# Fitting a nanobody to a mixed hydrophobic and charged surface on RanGAP

A site that places aromatic rings beside charged groups poses a chemical problem: a binder must cover the nonpolar surface while compensating any polar group that it deprives of water. The target here, a Ran GTPase-activating protein (RanGAP) from Fuerstiella marisgermanici, or possibly one domain of it, presented such a site. All structures and outcomes below were computed, not measured.

Target sequence: MRWPWGEGGLNCVQAMPALEMLYLDNSQISDESFSEFAANCSSSNPKLSAVFLENCAITDASKAALLQLVQHPSMSKLRLTGTKISRAVFEELFAAAPELSFSYGIGGGAEE

Starting nanobody: EVQLVESGGGLVQAGGSLRLSCVASGITSDDYILAWYRQPPGNERDWVATIFSDLVKYADSVKGRFTVSRDNAKNTLYLQMNSLEPEDTATYYCWDPDTEIWGQGTLVTVSS

This is the structural model for those sequences.
């Protein structure tokens, strides 16, 4: 599912128990909105298996939210290329869930 | 853009060793992630190991027997497999989670 995320946040996702894939790439989602989503996703979205955050401006302030997300029982894919997440935070995510399909790094050339 | 070519597979007796290579081209990030997977005959692909920079994580079934290393001058990822068992028989794949590109695979057969 792809959403034009802006000031509205992610609260509507809580009503989507069948959601398997969440596309937030190139969105303006804040650390606060992402954290609220992550805190509820294991109960609200039990089938969620992939989250795309490519080129989003989330920062290391989302570390706890990302750690919750990678431990979601159905999670298999997390795409972080082009975010503001530091290498140190990504190393923690990788250590916590090394089997996940991660992307990470600078997304500067991907558009072209 | 990313191309992955595995080699080094073959027939080996139980207790033996084999080194697989994955030549990776088209990778544009210094902090890239690469993984080894294997597919036993008639089964699903299983995670073996993932490398991110200088960090490597292994599946429990291969820990202590398999070692991943990398030669950046040759753009090559290695999988050193020691103390091989018949259960290690599989097609071994190199995988780039960022682009989701798989190599073509190299067959390893371990005879009892």
């Amino acid at each position: 599912m792809r959403w034009p995320w802006g000031e509205g946040g992610l609260n509507c996702v809580q009503a989507m128990p069948a959601l398997e894939m969440l596309y937030l790439d190139n969105s303006q989602i804040s650390d606060e909105s992402f954290s609220e989503f992550a805190a509820n996703c294991s109960s609200s979205n039990p089938k969620l298996s992939a989250v795309f955050l490519e080129n989003c401006a989330i920062t290391d302030a989302s570390k706890a939210a990302l750690l919750q997300l990678v431990q979601h029982p159905s999670m298999s894919k997390l795409r972080l290329t082009g975010t503001k997440i530091s290498r140190a935070v990504f190393e923690e995510l990788f250590a916590a869930a090394p089997e996940l399909s991660f992307s990470y790094g600078i997304g500067g050339g991907a558009e072209e | 853009e990313v191309q992955l070519v595995e080699s080094g597979g073959g027939l080996v007796q139980a207790g033996g060793s084999l080194r697989l290579s994955c030549v990776a081209s088209g990778i544009t990030s210094d902090d890239y992630i690469l993984a080894w997977y294997r597919q036993p005959p008639g089964n699903e692909r299983d995670w073996v190991a993932t490398i991110f920079s200088d960090l490597v994580k292994y599946a429990d079934s291969v820990k202590g027997r398999f070692t991943v290393s990398r030669d950046n001058a040759k753009n090559t990822l290695y999988l050193q497999m020691n103390s091989l068992e018949p259960e290690d028989t599989a097609t071994y794949y190199c995988w780039d989670p960022d682009t989701e590109i798989w190599g073509q695979g190299t067959l390893v057969t371990v005879s009892s």

Numbering is sequential along each chain, with no antibody scheme. The site spanned a target helix carrying R87, F90, E91 and F94, strands carrying K77, R79 and S101 to S103, and nearby loops. Every substitution was in the binder, and each variant was compared with its parent, the best design up to that point.

## 1. T50W+D98T+T99G

In CDR2, T50 lay against target F94. In CDR3, D98 hydrogen-bonded to target R79 through the backbone and to target T81, and touched target S103; T99 grazed target R79. In this variant, predicted binding was weaker than in the parent. No reliable binding geometry emerged, so contacts could not explain the loss.

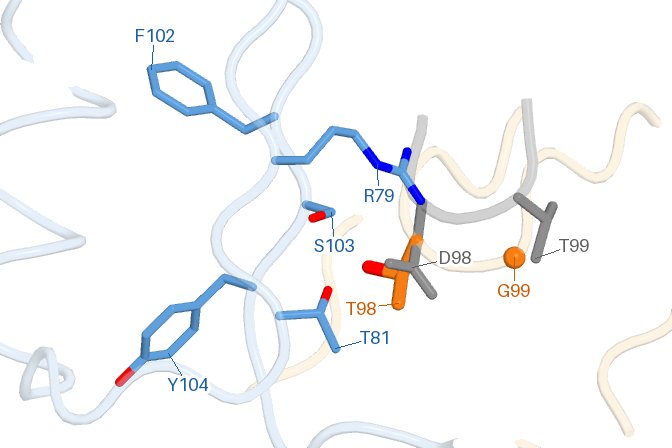
D98T and T99G are shown near target R79, T81 and S103, with old side chains gray, new ones orange and target residues blue. Throughout, dashed lines are the polar contacts of just the one model drawn; the text follows the consensus of the predictions, so the two can differ.

## 2. I33R+F52L+S53R

I33 in CDR1 touched target F90 and F102. In CDR2, F52 nestled among target R87, F90, E91, F94 and Y104, while S53 hydrogen-bonded to target R87. After these substitutions, affinity was expected to fall sharply. The complex was unresolved, but one arginine may have been ill suited to the aromatic patch and the other repelled by target R87.

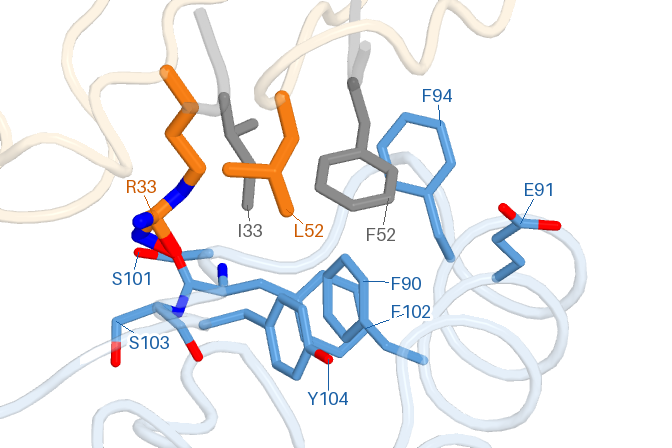
I33R and F52L are shown with target F90, F94, F102 and Y104.

## 3. K57W+D98L

K57 in CDR2 rested on target F94, A95 and P98, and D98 made hydrogen bonds to target R79 and T81. The double change greatly reduced the binder's computed affinity. Its placement became uncertain, possibly because a leucine side chain cannot replace the polar interactions of aspartate, or because tryptophan was too bulky.

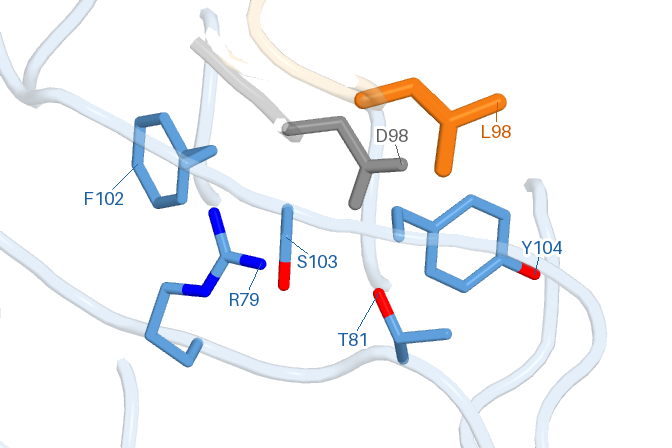
D98L is shown beside target R79, T81 and S103.

## 4. T50I+F52Y+D98V

T50 and F52 both touched target F94, while D98 met target R79 and T81. Per the model, these substitutions severely impaired recognition. No dependable structure resulted, leaving open whether the added bulk in CDR2 or the lost carboxylate mattered more.

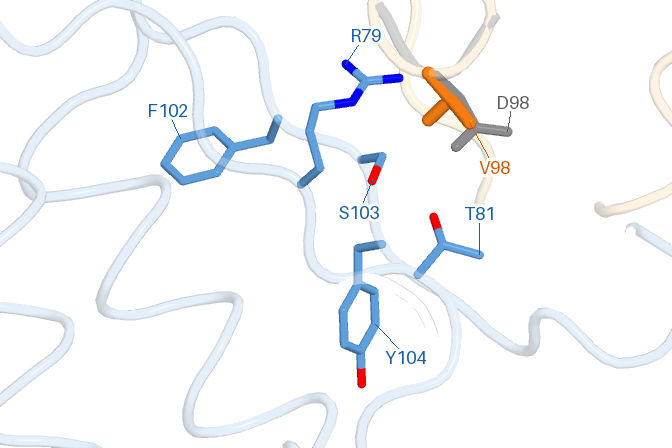
D98V is shown near target R79 and T81, with the variant overlaid on the parent's pose.

## 5. F52E+L55H+W95L

F52 and its CDR2 neighbor L55 covered target E91 and F94, and W95 in CDR3 touched target S101. With these substitutions, predicted binding weakened greatly, so the starting design remained the parent. The new contacts were uncertain, although exchanging a ring for a negative charge near target E91 plausibly cost packing and added repulsion.

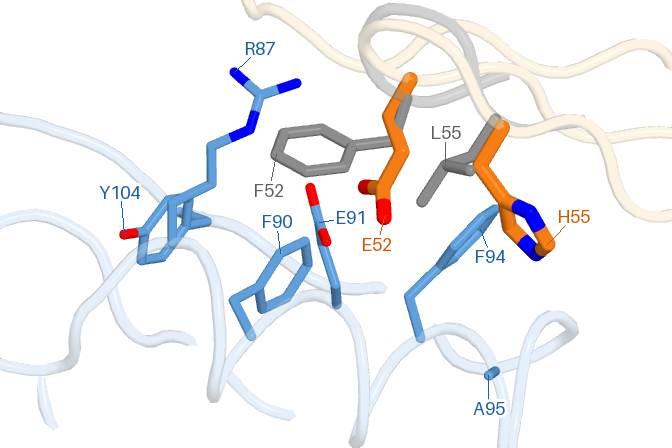
F52E and L55H are shown near target F90, E91 and F94, with the variant overlaid on the parent's pose.

## 6. S53N+P97D

S53 hydrogen-bonded to target R87; P97 in CDR3 touched target S101 and made a backbone hydrogen bond to target R79. Of parent and variant, the better predicted binder was the variant, which became the new parent.

N53 only brushed target R87 and E91. D97 kept proline's contacts and added a hydrogen bond to the backbone of target F102. Elsewhere, binder K57 bonded to the backbones of target F94 and P98, and binder D31 reached target Y104, while binder D98 left target S103. The added hydrogen bonds may have outweighed the losses, though neither substitution was tested alone.

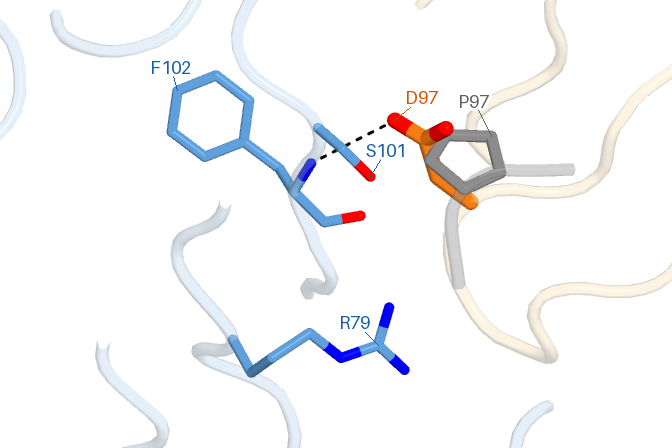
P97D is shown with target R79, S101 and F102.

## 7. T50I+N53D+D98N

T50 contacted target F94, N53 skimmed target R87 and E91, and D98 made a backbone hydrogen bond to target R79. In this variant, modelled binding was far weaker than in the parent. No clear arrangement emerged. Asparagine nearly preserves the shape of aspartate, so the charge at binder position 98 may have mattered, but either accompanying substitution could have been responsible.

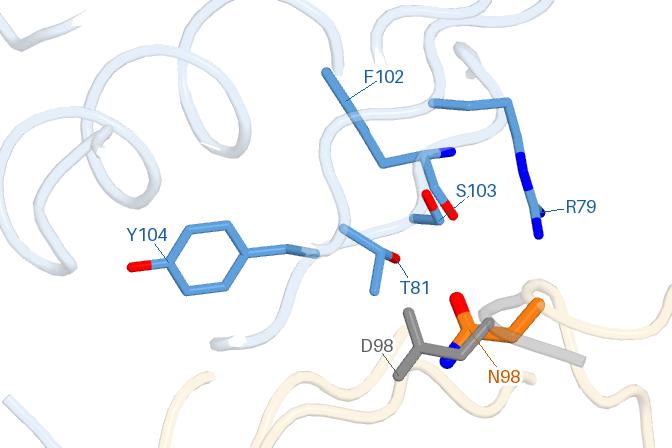
D98N is shown near target R79, T81 and Y104.

## 8. S29G+L55P

S29 in CDR1 had no persistent target contact, whereas L55 lay on target E91 and F94. After this pair of substitutions, affinity was expected to drop steeply. G29 likewise made no lasting contact, P55 retained only target F94, and binder K57 lost its hydrogen bond to target P98. Proline probably covered less of the helix, and both substitutions could have altered loop conformation.

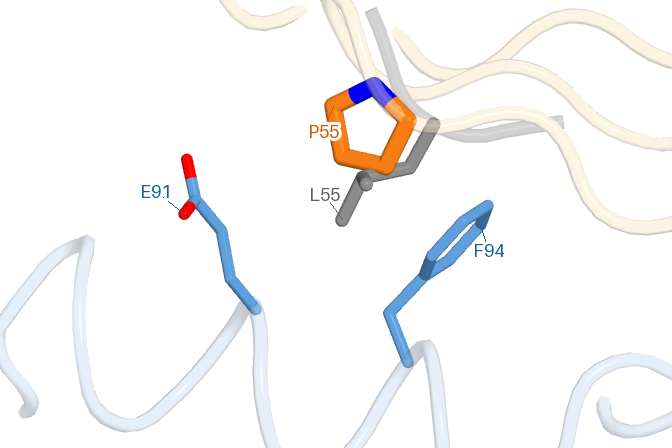
L55P is shown against target E91 and F94.

## 9. I33F+V56I+W95M

I33 sat against target F90 and F102, while V56 in CDR2 grazed target F94 and W95 only just reached target S101. The triple change increased the binder's computed affinity and was carried forward.

F33 kept both aromatic partners and added target S103; I56 and M95 made no consistent contact. Binder K57 gained contact with target A95 but lost its hydrogen bonds to the target backbone, and binder D97 slipped off target S101. Fuller coverage by the phenyl ring was a plausible reason, although the other substitutions may have helped indirectly.

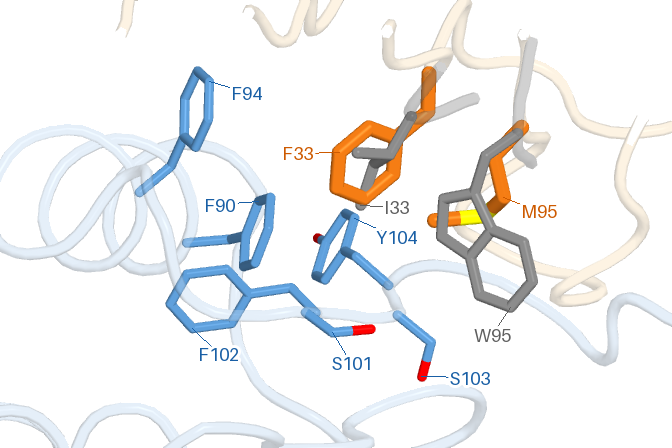
I33F and W95M are shown with target F90, S101, F102 and S103.

## 10. T28S+D31R

In CDR1, T28 brushed target G109 and D31 formed a salt bridge with target R87. Per the model, this pair strongly impaired recognition. The binder shifted, S28 had no stable contact, and R31 touched target I106 while lying near target R87. Turning an attraction into a repulsion was the likeliest cause.

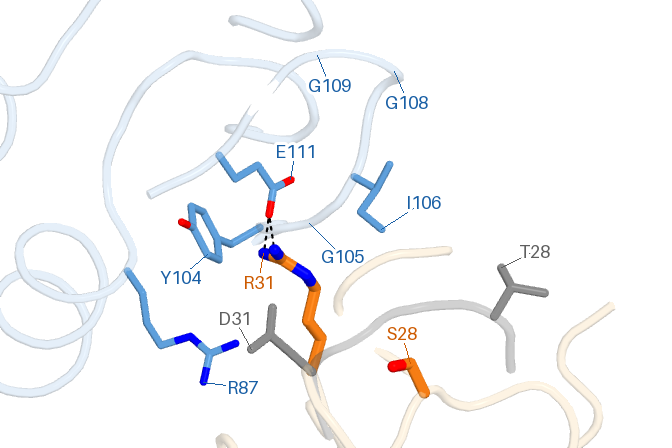
D31R and T28S are shown near target R87, I106 and G109.

## 11. F52Y+N53Y+D97E

F52 lay between target Y104 and the helix, N53 grazed target R87, and D97 made a backbone hydrogen bond to target R79. With these substitutions, predicted binding weakened markedly.

Y53 leaned on target R87 and E97 added a hydrogen bond to target S101. However, the binder moved, Y52 lost target R87 and Y104, and the salt bridge from binder D31 broke. The new contacts apparently did not repay those losses.

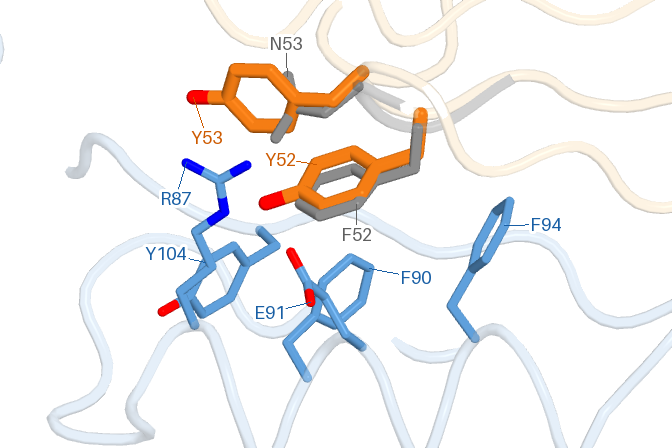
F52Y and N53Y are shown with target R87, F90, F94 and Y104.

## 12. F52W+M95W+D97P

F52 contacted the target helix and Y104, M95 had no steady partner, and D97 bonded to target R79. Of the two designs, the parent was by far the better predicted binder. The variant could not be placed reliably. Since W95 and P97 had been accommodated at the start, suspicion fell on the bulk of W52, though those reversions might also have undone earlier gains.

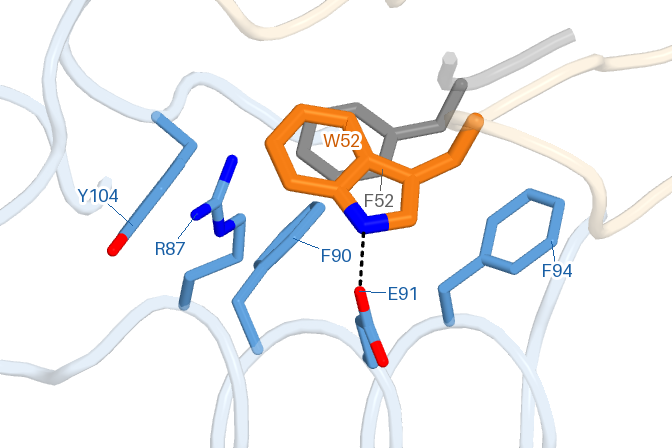
F52W is shown among target R87, F90, E91, F94 and Y104.

## 13. K57Y+E100R

K57 touched target F94, A95 and P98, and E100 in CDR3 formed salt bridges with target K77 and R79. In this variant, computed binding was much weaker than in the parent. Y57 kept the same neighbors, whereas R100 hydrogen-bonded to target S101 but lost the salt bridges and approached the positive target K77. Charge reversal was therefore the more likely cause.

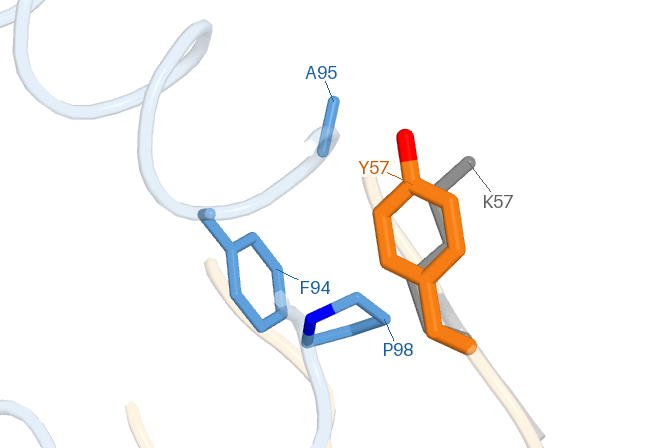
K57Y is shown beside target F94, A95 and P98.

## 14. D31N+T50I

D31 paired with target R87, and T50 rested on target F94. After these substitutions, affinity was expected to decrease greatly. N31 merely skimmed target R87, Y104 and G105. I50 still touched target F94, now joined by binder F33, while binder K57 lost target A95. Together with variant 10, this suggested that binder position 31 needed a negative charge, and that polarity alone was insufficient.

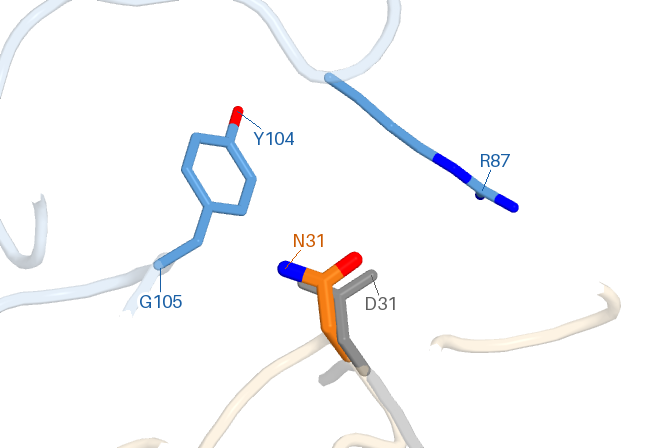
D31N is shown with target R87, Y104 and G105.

## 15. N53P+D98W

N53 lightly touched target R87, while D98 hydrogen-bonded to target R79 and the backbone of target Y104. The double change sharply lowered the binder's modelled affinity. No trustworthy complex resulted; proline may have strained CDR2, or tryptophan may have crowded a polar site.

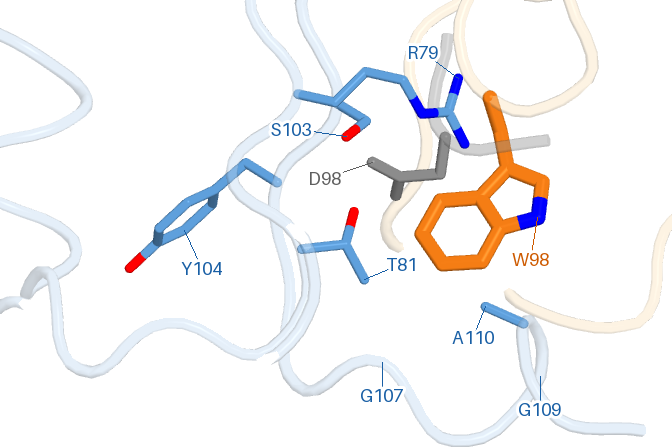
D98W is shown near target R79, T81, S103 and Y104.

## 16. T50L+D98Y

T50 met target F94, and D98 linked target R79 and Y104. Per the model, these substitutions greatly impaired recognition. The geometry was again undetermined, but the result was consistent with poor tolerance for a large, uncharged side chain at binder position 98.

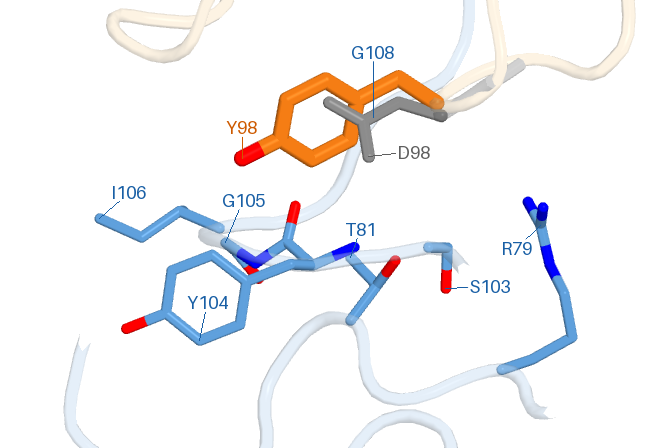
D98Y is shown near target R79, Y104 and G105, with the variant overlaid on the parent's pose.

## 17. D97N+E100D

D97 made a backbone hydrogen bond to target R79, and E100 paired with target K77 and R79. With these substitutions, predicted binding improved, and both were kept.

N97 retained that hydrogen bond and restored the one to the backbone of target F102, seen earlier in variant 6. The shorter D100 preserved both salt bridges. Removing one charge from an acidic loop may have eased internal repulsion, but the two effects were not separated.

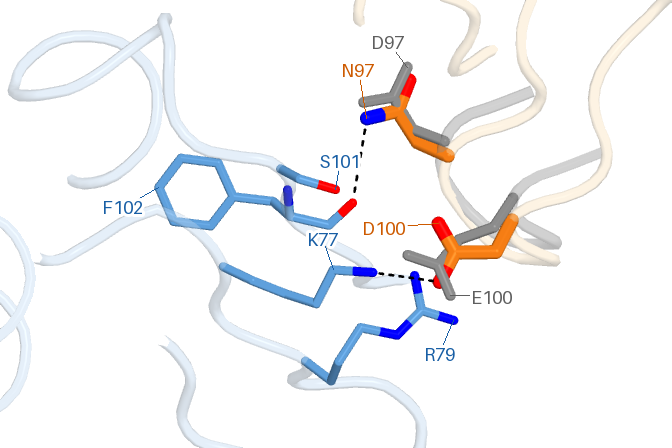
E100D and D97N are shown with target K77, R79, S101 and F102.

## The resulting design and its lessons

Variant 17 was the best design overall, with far better predicted binding than the start and a confidently modelled interface. It carried I33F+S53N+V56I+W95M+P97N+E100D.

Final nanobody: EVQLVESGGGLVQAGGSLRLSCVASGITSDDYFLAWYRQPPGNERDWVATIFNDLIKYADSVKGRFTVSRDNAKNTLYLQMNSLEPEDTATYYCMDNDTDIWGQGTLVTVSS

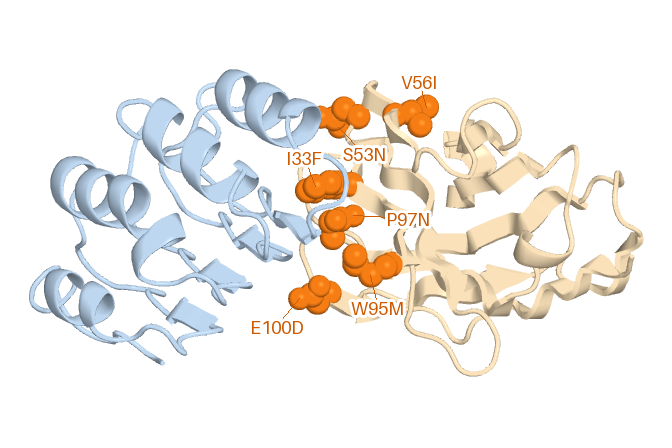
The whole final complex is shown with the target pale blue, the binder pale orange and side chains that differ from the start as orange spheres.

Because substitutions always came in groups, the preferences of single positions remained inferences. At the center, the predictions favored nonpolar coverage: binder F33 over target F90 and F102, and binder F52 against the helix and target Y104. Binder T50, L55 and K57 surrounded target F94, while framework W47, never varied, touched target P98 and E99.

Around that center, they favored acids facing the target's bases, with binder D31 at target R87 and binder D100 at target K77 and R79. They also favored small polar residues, binder N97 and D98, for hydrogen bonds to target R79 and the backbone of target F102, Y104 and G105.

The changes to avoid, according to the predictions, were removing the negative charge at binder position 31 or 98, reversing it at 100, replacing F52 even with another aromatic residue, enlarging T50, and putting proline at 53 or 55.